The target is a ubiquitin-like domain-containing protein from Percomorphaceae.

Target sequence: MGKFQIKVIGLKGDENIIDLCHSEKKMQTMTVLDAKKKIITKLNIKVDIRMVFTTEPLEESSQLQQYGIRHMSTIHVVARMPGGI

Starting nanobody, numbered sequentially along its chain: QVQLVESGGALVQPGGSLRLSCAASGFTFSSYGMRWYRQAPGKEREWVAGIAPGGSETKYEDSVKGRFTISRDDARNTVYLQMNSLKPEDTAVYYCAKAIRIGGEHLISYWGQGTQVTVSS

Structure prediction before any mutation:
Amino acid sequence: MGKFQIKVIGLKGDENIIDLCHSEKKMQTMTVLDAKKKIITKLNIKVDIRMVFTTEPLEESSQLQQYGIRHMSTIHVVARMPGGI
Amino acid sequence: QVQLVESGGALVQPGGSLRLSCAASGFTFSSYGMRWYRQAPGKEREWVAGIAPGGSETKYEDSVKGRFTISRDDARNTVYLQMNSLKPEDTAVYYCAKAIRIGGEHLISYWGQGTQVTVSS
Repeated sequence: MGKFQIKVIGLKGDENIIDLCHSEKKMQTMTVLDAKKKIITKLNIKVDIRMVFTTEPLEESSQLQQYGIRHMSTIHVVARMPGGI
Repeated sequence: QVQLVESGGALVQPGGSLRLSCAASGFTFSSYGMRWYRQAPGKEREWVAGIAPGGSETKYEDSVKGRFTISRDDARNTVYLQMNSLKPEDTAVYYCAKAIRIGGEHLISYWGQGTQVTVSS
């Protein structure tokens, strides 16, 4: 496997291709937290976010593979911000 | 595709008023809460006000209570922020945001590009 990439839909509806890793071995063990850090860095995100795949919010300690996330899967990001309504 | 477009930001004198608008598209507007945030230079983005789906409940940051009013017009897919008695400390870029709930957690799924409000003499 060459690049393992995902498509990230940002908070402004923007589509971004994010390179996560370059080996199948790393892809099989990569966590949601690992991917989140790359997304934050690449997109220069300044707020805390959560990742969502299809309709399922992702747990940071879980591996991406556990959710069936594959090359060029689409991930939405949502922001954790104060405001209770 | 979701879009939120803020407008109405301007330069105003202290004590003045402005009404901000946020036109929404690409989702069922009436099903979601909407919020206003603001960000002054060099500061973190902060919550200003929120309004529940259908307009049943509103909440405000303490510093704007009694001066700002959030409202929504679901027929026009628009949320508003009426800002009265403006102060220099209200100077910021104001952002409209689409709220969602996941597992009891209140989150922001989208926000717009912002509109600049400047309050100075």

All structures and binding changes described here are computed predictions, not experimental observations.

## Trial 1: I108V

Q: With I108V in the binder's CDR3, is predicted binding tightened or loosened?

A: Seemingly neither. Valine is one carbon smaller than isoleucine, and neither version of the nanobody can be placed reliably on the target, so there are no contacts to compare. The starting design remains the running best.

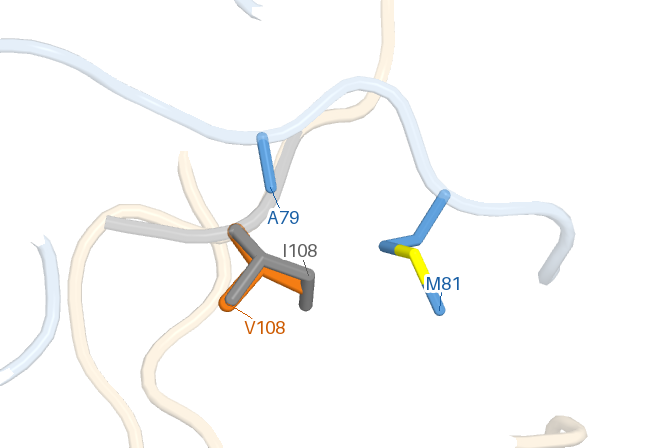
I108V near target A79 and M81, with the old side chain in gray, the new one in orange and target residues in blue. In every panel, a dashed line is a polar contact in that particular model; some don't hold up in repeat predictions, and the text doesn't count them.

## Trial 2: K59V

Q: What is the verdict on K59V in CDR2: tighter, looser or the same binding?

A: The same, by prediction. Trading a long, charged side chain for a short, nonpolar one still leaves the binding mode unresolved, and we keep the starting design.

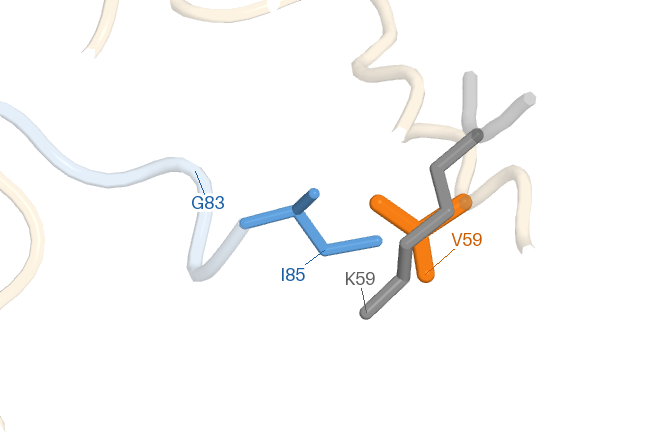
K59V beside target G83 and I85.

## Trial 3: G33A/A99I/L107Y/I108V

Q: Does G33A/A99I/L107Y/I108V, spanning CDR1 and CDR3, improve predicted binding?

A: Yes, greatly. A well-defined complex now appears. Binder Y107 lies against target R50, V78, A79 and R80, while binder V108 forms a backbone-to-backbone hydrogen bond with target A79 and rests against M81. Binder A33 meets target I85, which binder I99 only grazes.

A broad aromatic ring plausibly suits this stretch of strand surface, but no single substitution can take the credit. I108V made no evident difference alone, so any benefit from it depends on its companions. All four enter the running best.

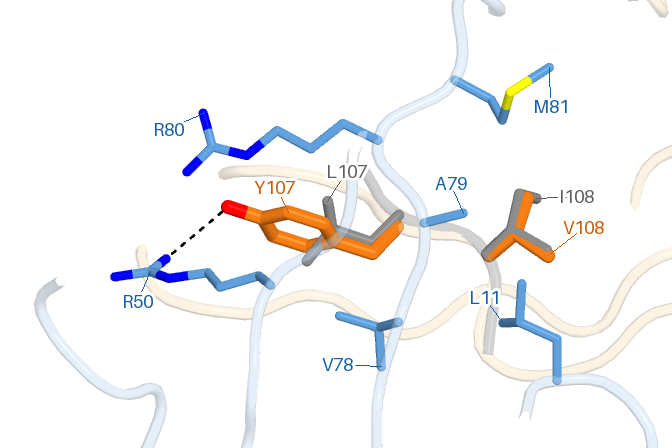
L107Y and I108V among target L11, R50, V78, A79, R80 and M81.

## Trial 4: R35Q/I102Y/V108I/Y110I

Q: Is the R35Q/I102Y/V108I/Y110I variant a better binder, a worse one or equivalent?

A: Worse, as predicted, and its placement becomes uncertain. In the running best, CDR1's R35 hydrogen-bonds to the backbone of the target's tail at G83, G84 and I85. In CDR3, I102 touches target P57, V108 engages target A79 and M81, and Y110 covers target L11 and G13. Shorter, uncharged glutamine may be unable to hold the tail as arginine does, though any of the four changes could contribute. None is kept.

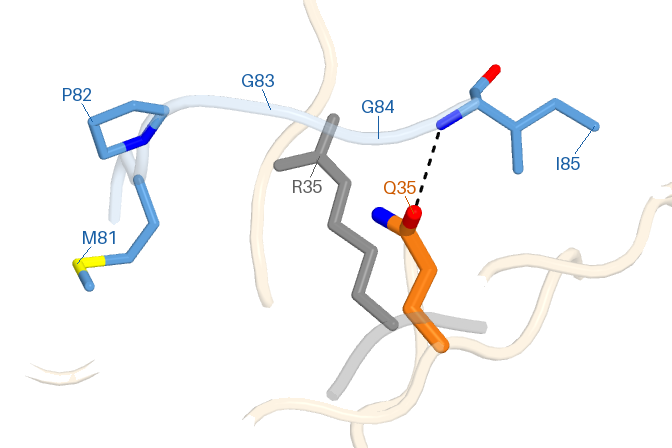
R35Q beside target residues M81 through I85.

## Trial 5: Y107F/V108A/S109N/Y110G

Q: Does Y107F/V108A/S109N/Y110G in CDR3 tighten or loosen binding?

A: It loosens it, going by the prediction. Binder F107 keeps tyrosine's neighbours, but A108 lacks the backbone bond to target A79, and G110 has no lasting contact. The binder's framework residue W111 also loses its backbone bond and packing with target L11.

New contacts form, from binder N109 to target V78, binder R35 to target G84, and the backbone of binder H106 to that of target M81. They apparently cannot offset the losses, and the running best stands.

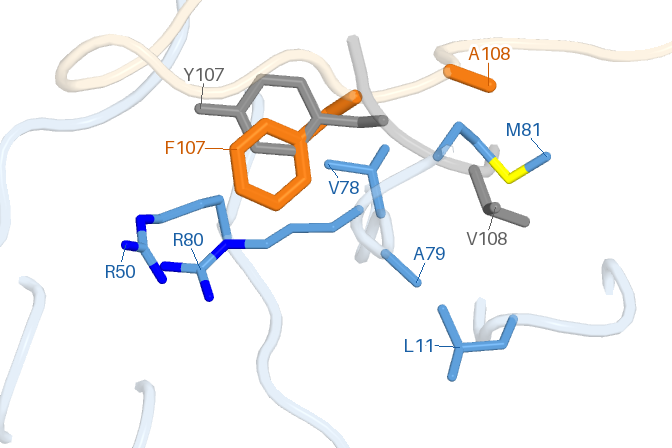
Y107F and V108A with target L11, R50, V78, A79, R80 and M81.

## Trial 6: I51V

Q: Tighter, looser or the same: where does I51V leave binding?

A: About the same, as computed. Either side chain at this CDR2 position only brushes target I85, so the missing carbon probably contributes little to the interface. We retain I51.

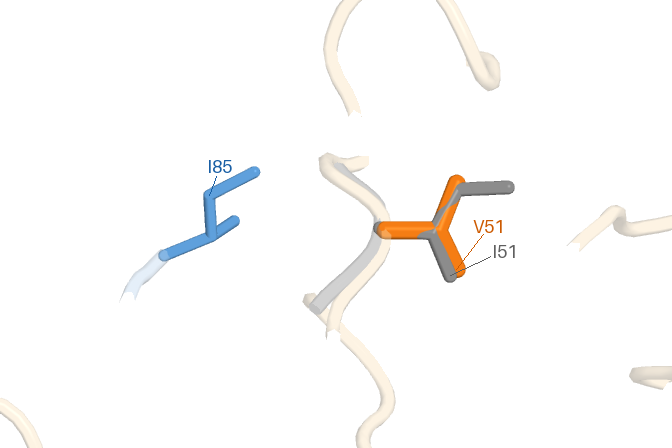
I51V near target I85.

## Trial 7: I100Q/I102W/S109P/Y110D

Q: Does I100Q/I102W/S109P/Y110D in CDR3 improve binding?

A: No, predicted binding is far worse, and no dependable complex emerges. Beforehand, binder I102 meets target P57 and binder Y110 meets target L11 and G13, while binder I100 and S109 make only glancing contacts. Proline could distort the backbone next to V108, and aspartate is a poor stand-in for a ring lying against leucine, but these possibilities cannot be separated. The set is dropped.

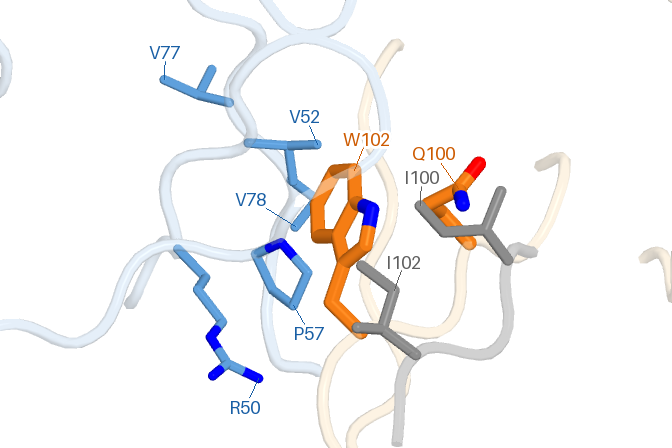
I102W and I100Q, laid onto the earlier design's pose, with target R50, V52, P57, V77 and V78.

## Trial 8: S109V

Q: How does S109V in CDR3 rate: better binder, worse binder or equivalent?

A: A worse binder, by prediction. Serine skims target L11, V77 and V78. Valine sits more firmly against V78, but binder W111 loses its packing with target L11. The branched side chain may gain its contact by nudging the adjoining chain out of place. S109 stays.

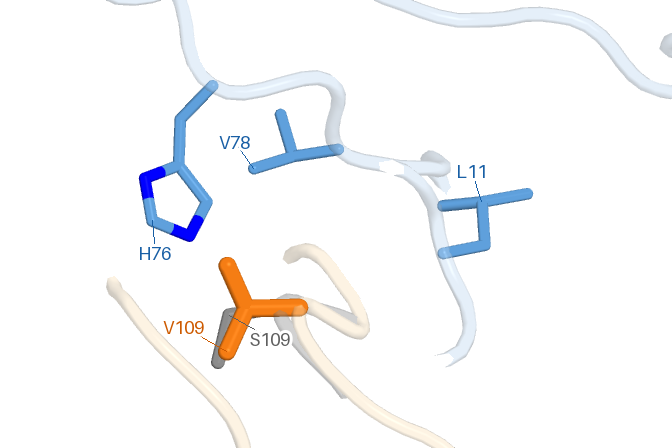
S109V with target L11, H76 and V78.

## Trial 9: G50Y/I51Y/K59F/I100M

Q: With G50Y/I51Y/K59F/I100M, is binding tightened or loosened?

A: Greatly loosened, the prediction says, with no clear docking arrangement left. In the running best, CDR2's G50, I51 and K59 all lie near target I85, with K59 packed against it, and CDR3's I100 grazes target V78. Three new aromatic rings may crowd the space for the target's tail or disturb the nanobody itself. We keep none of the four.

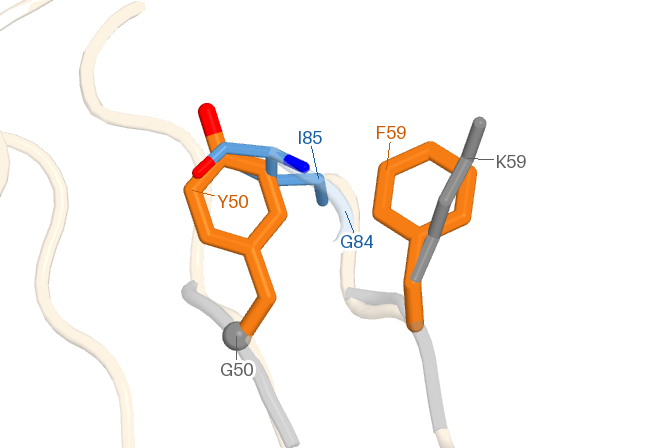
K59F and G50Y, laid onto the earlier design's pose, beside target G84 and I85.

## Trial 10: G50R

Q: What is the verdict on the binder substitution G50R: tighter, looser or the same?

A: Looser, as modelled. Glycine lightly touches target G84 and I85, whereas with arginine the complex is no longer well defined. Both this result and the earlier set containing G50Y would fit a site with little room for a side chain. G50 stays.

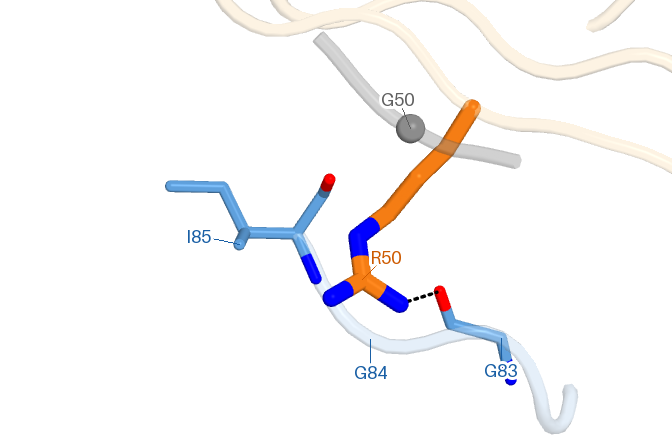
Binder G50R beside target G83, G84 and I85.

## Trial 11: V108A

Q: Does V108A in CDR3 improve binding?

A: No, it makes predicted binding worse. Alanine preserves the backbone bond to target A79 but gives up the packing against M81, although binder S109 now settles against target V78. Valine's two extra carbons probably supply useful nonpolar contact with the methionine. We retain V108.

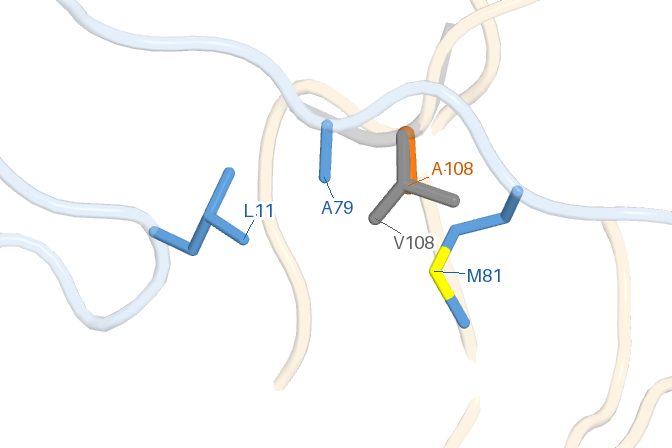
V108A with target L11, A79 and M81.

## Trial 12: A52G/I99A/V108I/S109D

Q: Does A52G/I99A/V108I/S109D, across CDR2 and CDR3, give a better, worse or equivalent binder?

A: A worse one, by computation. Binder positions 52 and 99 still just reach target I85, binder I108 keeps valine's interactions with target A79 and M81, and binder D109 leans on target V78. These contacts do not explain the decline. The running best is unchanged.

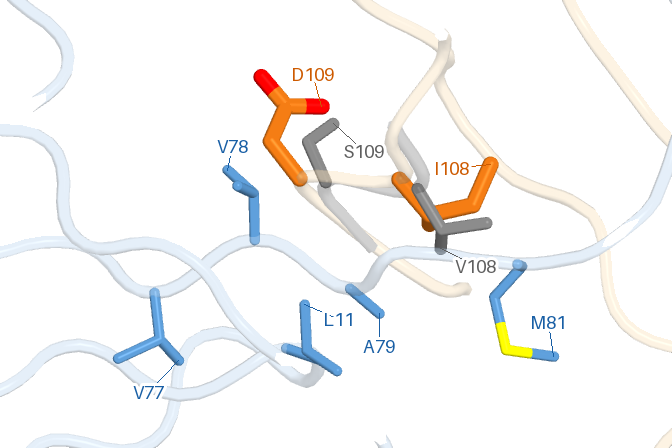
V108I and S109D with target L11, V77, V78, A79 and M81.

## Trial 13: S109D

Q: With S109D alone, is predicted binding tightened or loosened?

A: Neither, it seems. Aspartate hydrogen-bonds to target H76 through both its backbone and its side chain. Binder W111 meanwhile exchanges its backbone-to-backbone bond with target L11 for another hydrogen bond to that residue's backbone. The new bonds may only repay the cost of drawing a charged group out of water.

This suggests that the previous trial's decline involves its other substitutions. S109 remains.

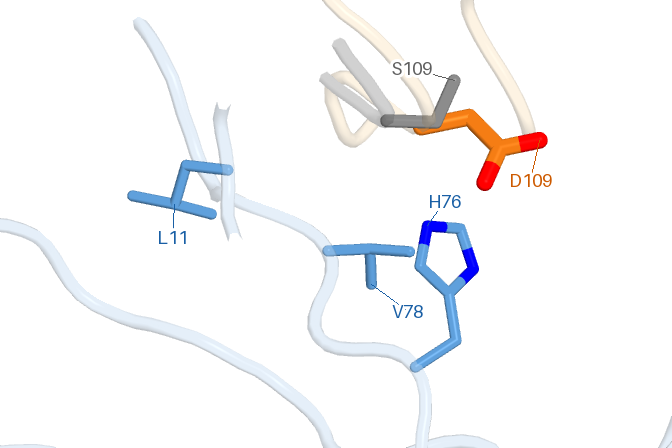
S109D with target L11, H76 and V78.

## Trial 14: V108F

Q: Is binding tighter, looser or the same with V108F?

A: Much looser, by prediction. Valine bonds to the backbone of target A79 and nestles against M81, but the phenylalanine variant finds no convincing placement. Its ring is probably too large for a spot where the two backbones approach so closely. V108 stays.

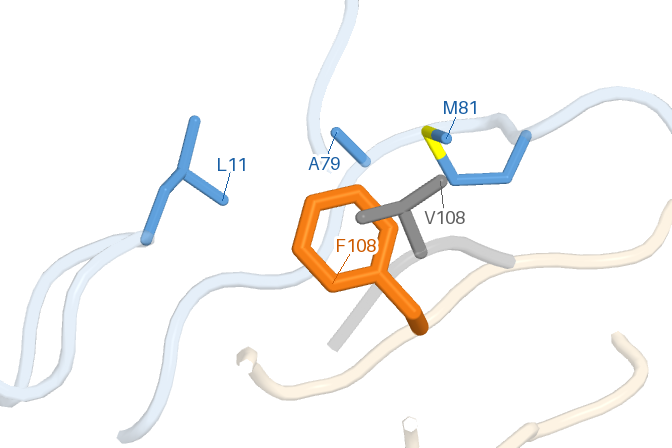
V108F with target L11, A79 and M81.

## Trial 15: E57Y/Y107F/S109Q/Y110K

Q: Is binding improved by E57Y/Y107F/S109Q/Y110K?

A: No, it is predicted to worsen. CDR2's Y57 still meets target I85, and CDR3's F107 keeps the ring's packing partners. Binder Q109 and R35 gain packing with target V78 and G84 respectively, and binder E105 forms a salt bridge with target R50.

However, binder K110 finds no stable partner, and W111 loses its backbone bond to target L11. The same pair of losses accompanied Y110G, hinting that tyrosine steadies this segment, though neither trial isolates it. The set is discarded.

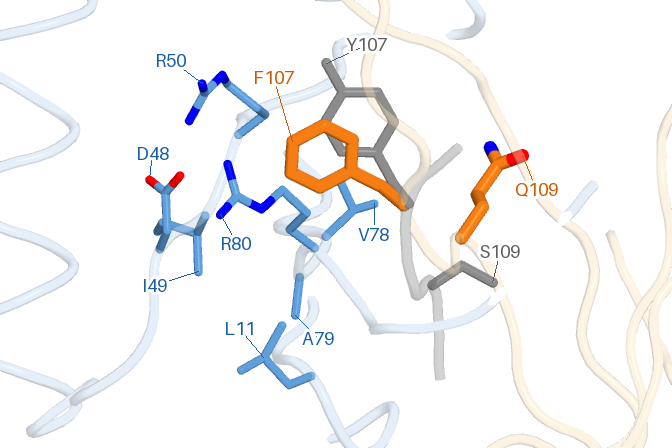
Y107F and S109Q with target residues including L11, R50, V78, A79 and R80.

## Trial 16: I100V

Q: How does I100V in CDR3 rate: better binder, worse binder or equivalent?

A: A better binder, as computed. Both side chains make only faint contact with target V78, so the contacts offer no explanation. The smaller residue might let the loop settle more comfortably. V100 joins the running best.

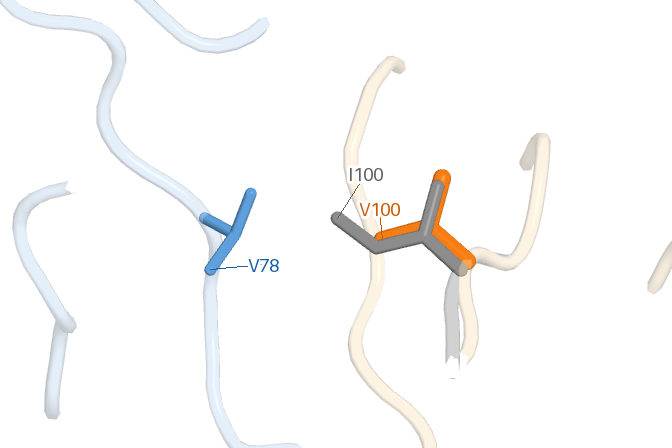
I100V near target V78.

## Trial 17: I102L

Q: Does I102L in CDR3 tighten or loosen binding?

A: It tightens it, going by the prediction. Isoleucine rests against target P57 in a loop, whereas leucine rests against target V78 in a strand. The two are equal in size but branch differently, and leucine's shape may better suit the nonpolar patch that binder Y107 also touches. L102 is carried forward.

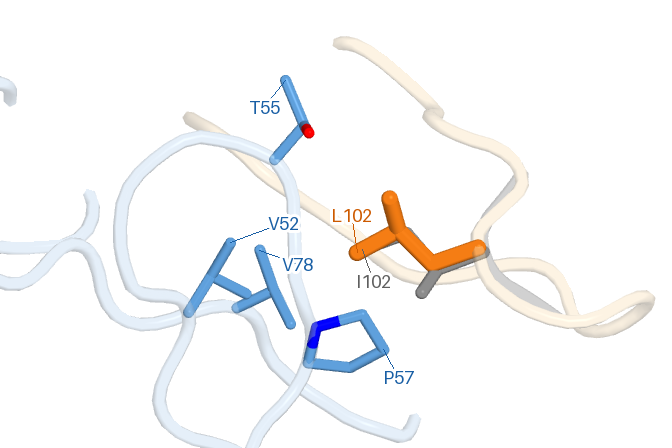
I102L with target V52, T55, P57 and V78.

## Trial 18: Y107S

Q: What is the verdict on Y107S in CDR3: tighter, looser or the same?

A: Looser, as modelled. In the running best, tyrosine hydrogen-bonds to target R50 and spreads over R50, V78, A79 and R80. Serine reaches only V78, and the binder's framework W47 loses its contact with target P82. A new salt bridge from binder E105 to target R50 apparently cannot replace the ring's broad coverage. Y107 stays.

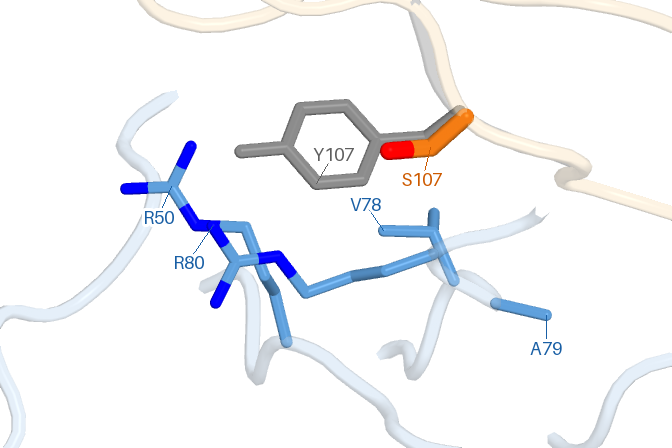
Y107S with target R50, V78, A79 and R80.

## The resulting design

The overall best is the design from trial 17, carrying G33A/A99I/I100V/I102L/L107Y/I108V. It has a well-defined modelled interface and is predicted to bind far better than the start.

Final sequence: QVQLVESGGALVQPGGSLRLSCAASGFTFSSYAMRWYRQAPGKEREWVAGIAPGGSETKYEDSVKGRFTISRDDARNTVYLQMNSLKPEDTAVYYCAKIVRLGGEHYVSYWGQGTQVTVSS

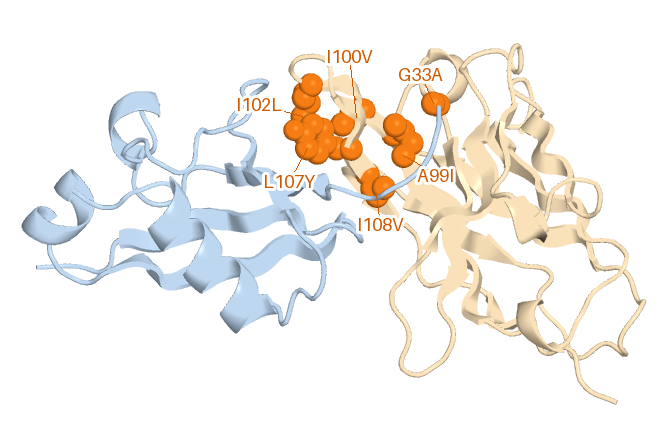
The whole final complex, with the target in pale blue, the binder in pale orange and the side chains that differ from the start as orange spheres.

## What does this target want from a binder?

The predictions favor a CDR3 that fits closely along target V78 through M81. That means an aromatic ring at binder 107, leucine over isoleucine at 102, and valine over isoleucine at 100. At binder 108 they favor valine, which bonds to the backbone of target A79 and contacts M81; alanine appears too small and phenylalanine too large. Binder Y110 and W111 extend the interface with their rings, Y110 against target I9 and G13 in the final design, and W111 against target L11 and M81, with a backbone bond to L11.

The favored design also cradles the target's tail, M81 through I85. Binder R35 donates hydrogen bonds to its backbone, framework residues Y37, R45 and W47 line it, and binder A33, E57 and K59 surround its last residue. The individual preferences of these positions are less certain, since none was changed alone in a well-defined complex.

The predictions argue against bulk at binder 50, valine in place of serine at 109 and, on the evidence of combined substitutions only, replacing binder R35 or Y110. They favor preserving close packing and backbone hydrogen bonds over trading them for a new contact or salt bridge.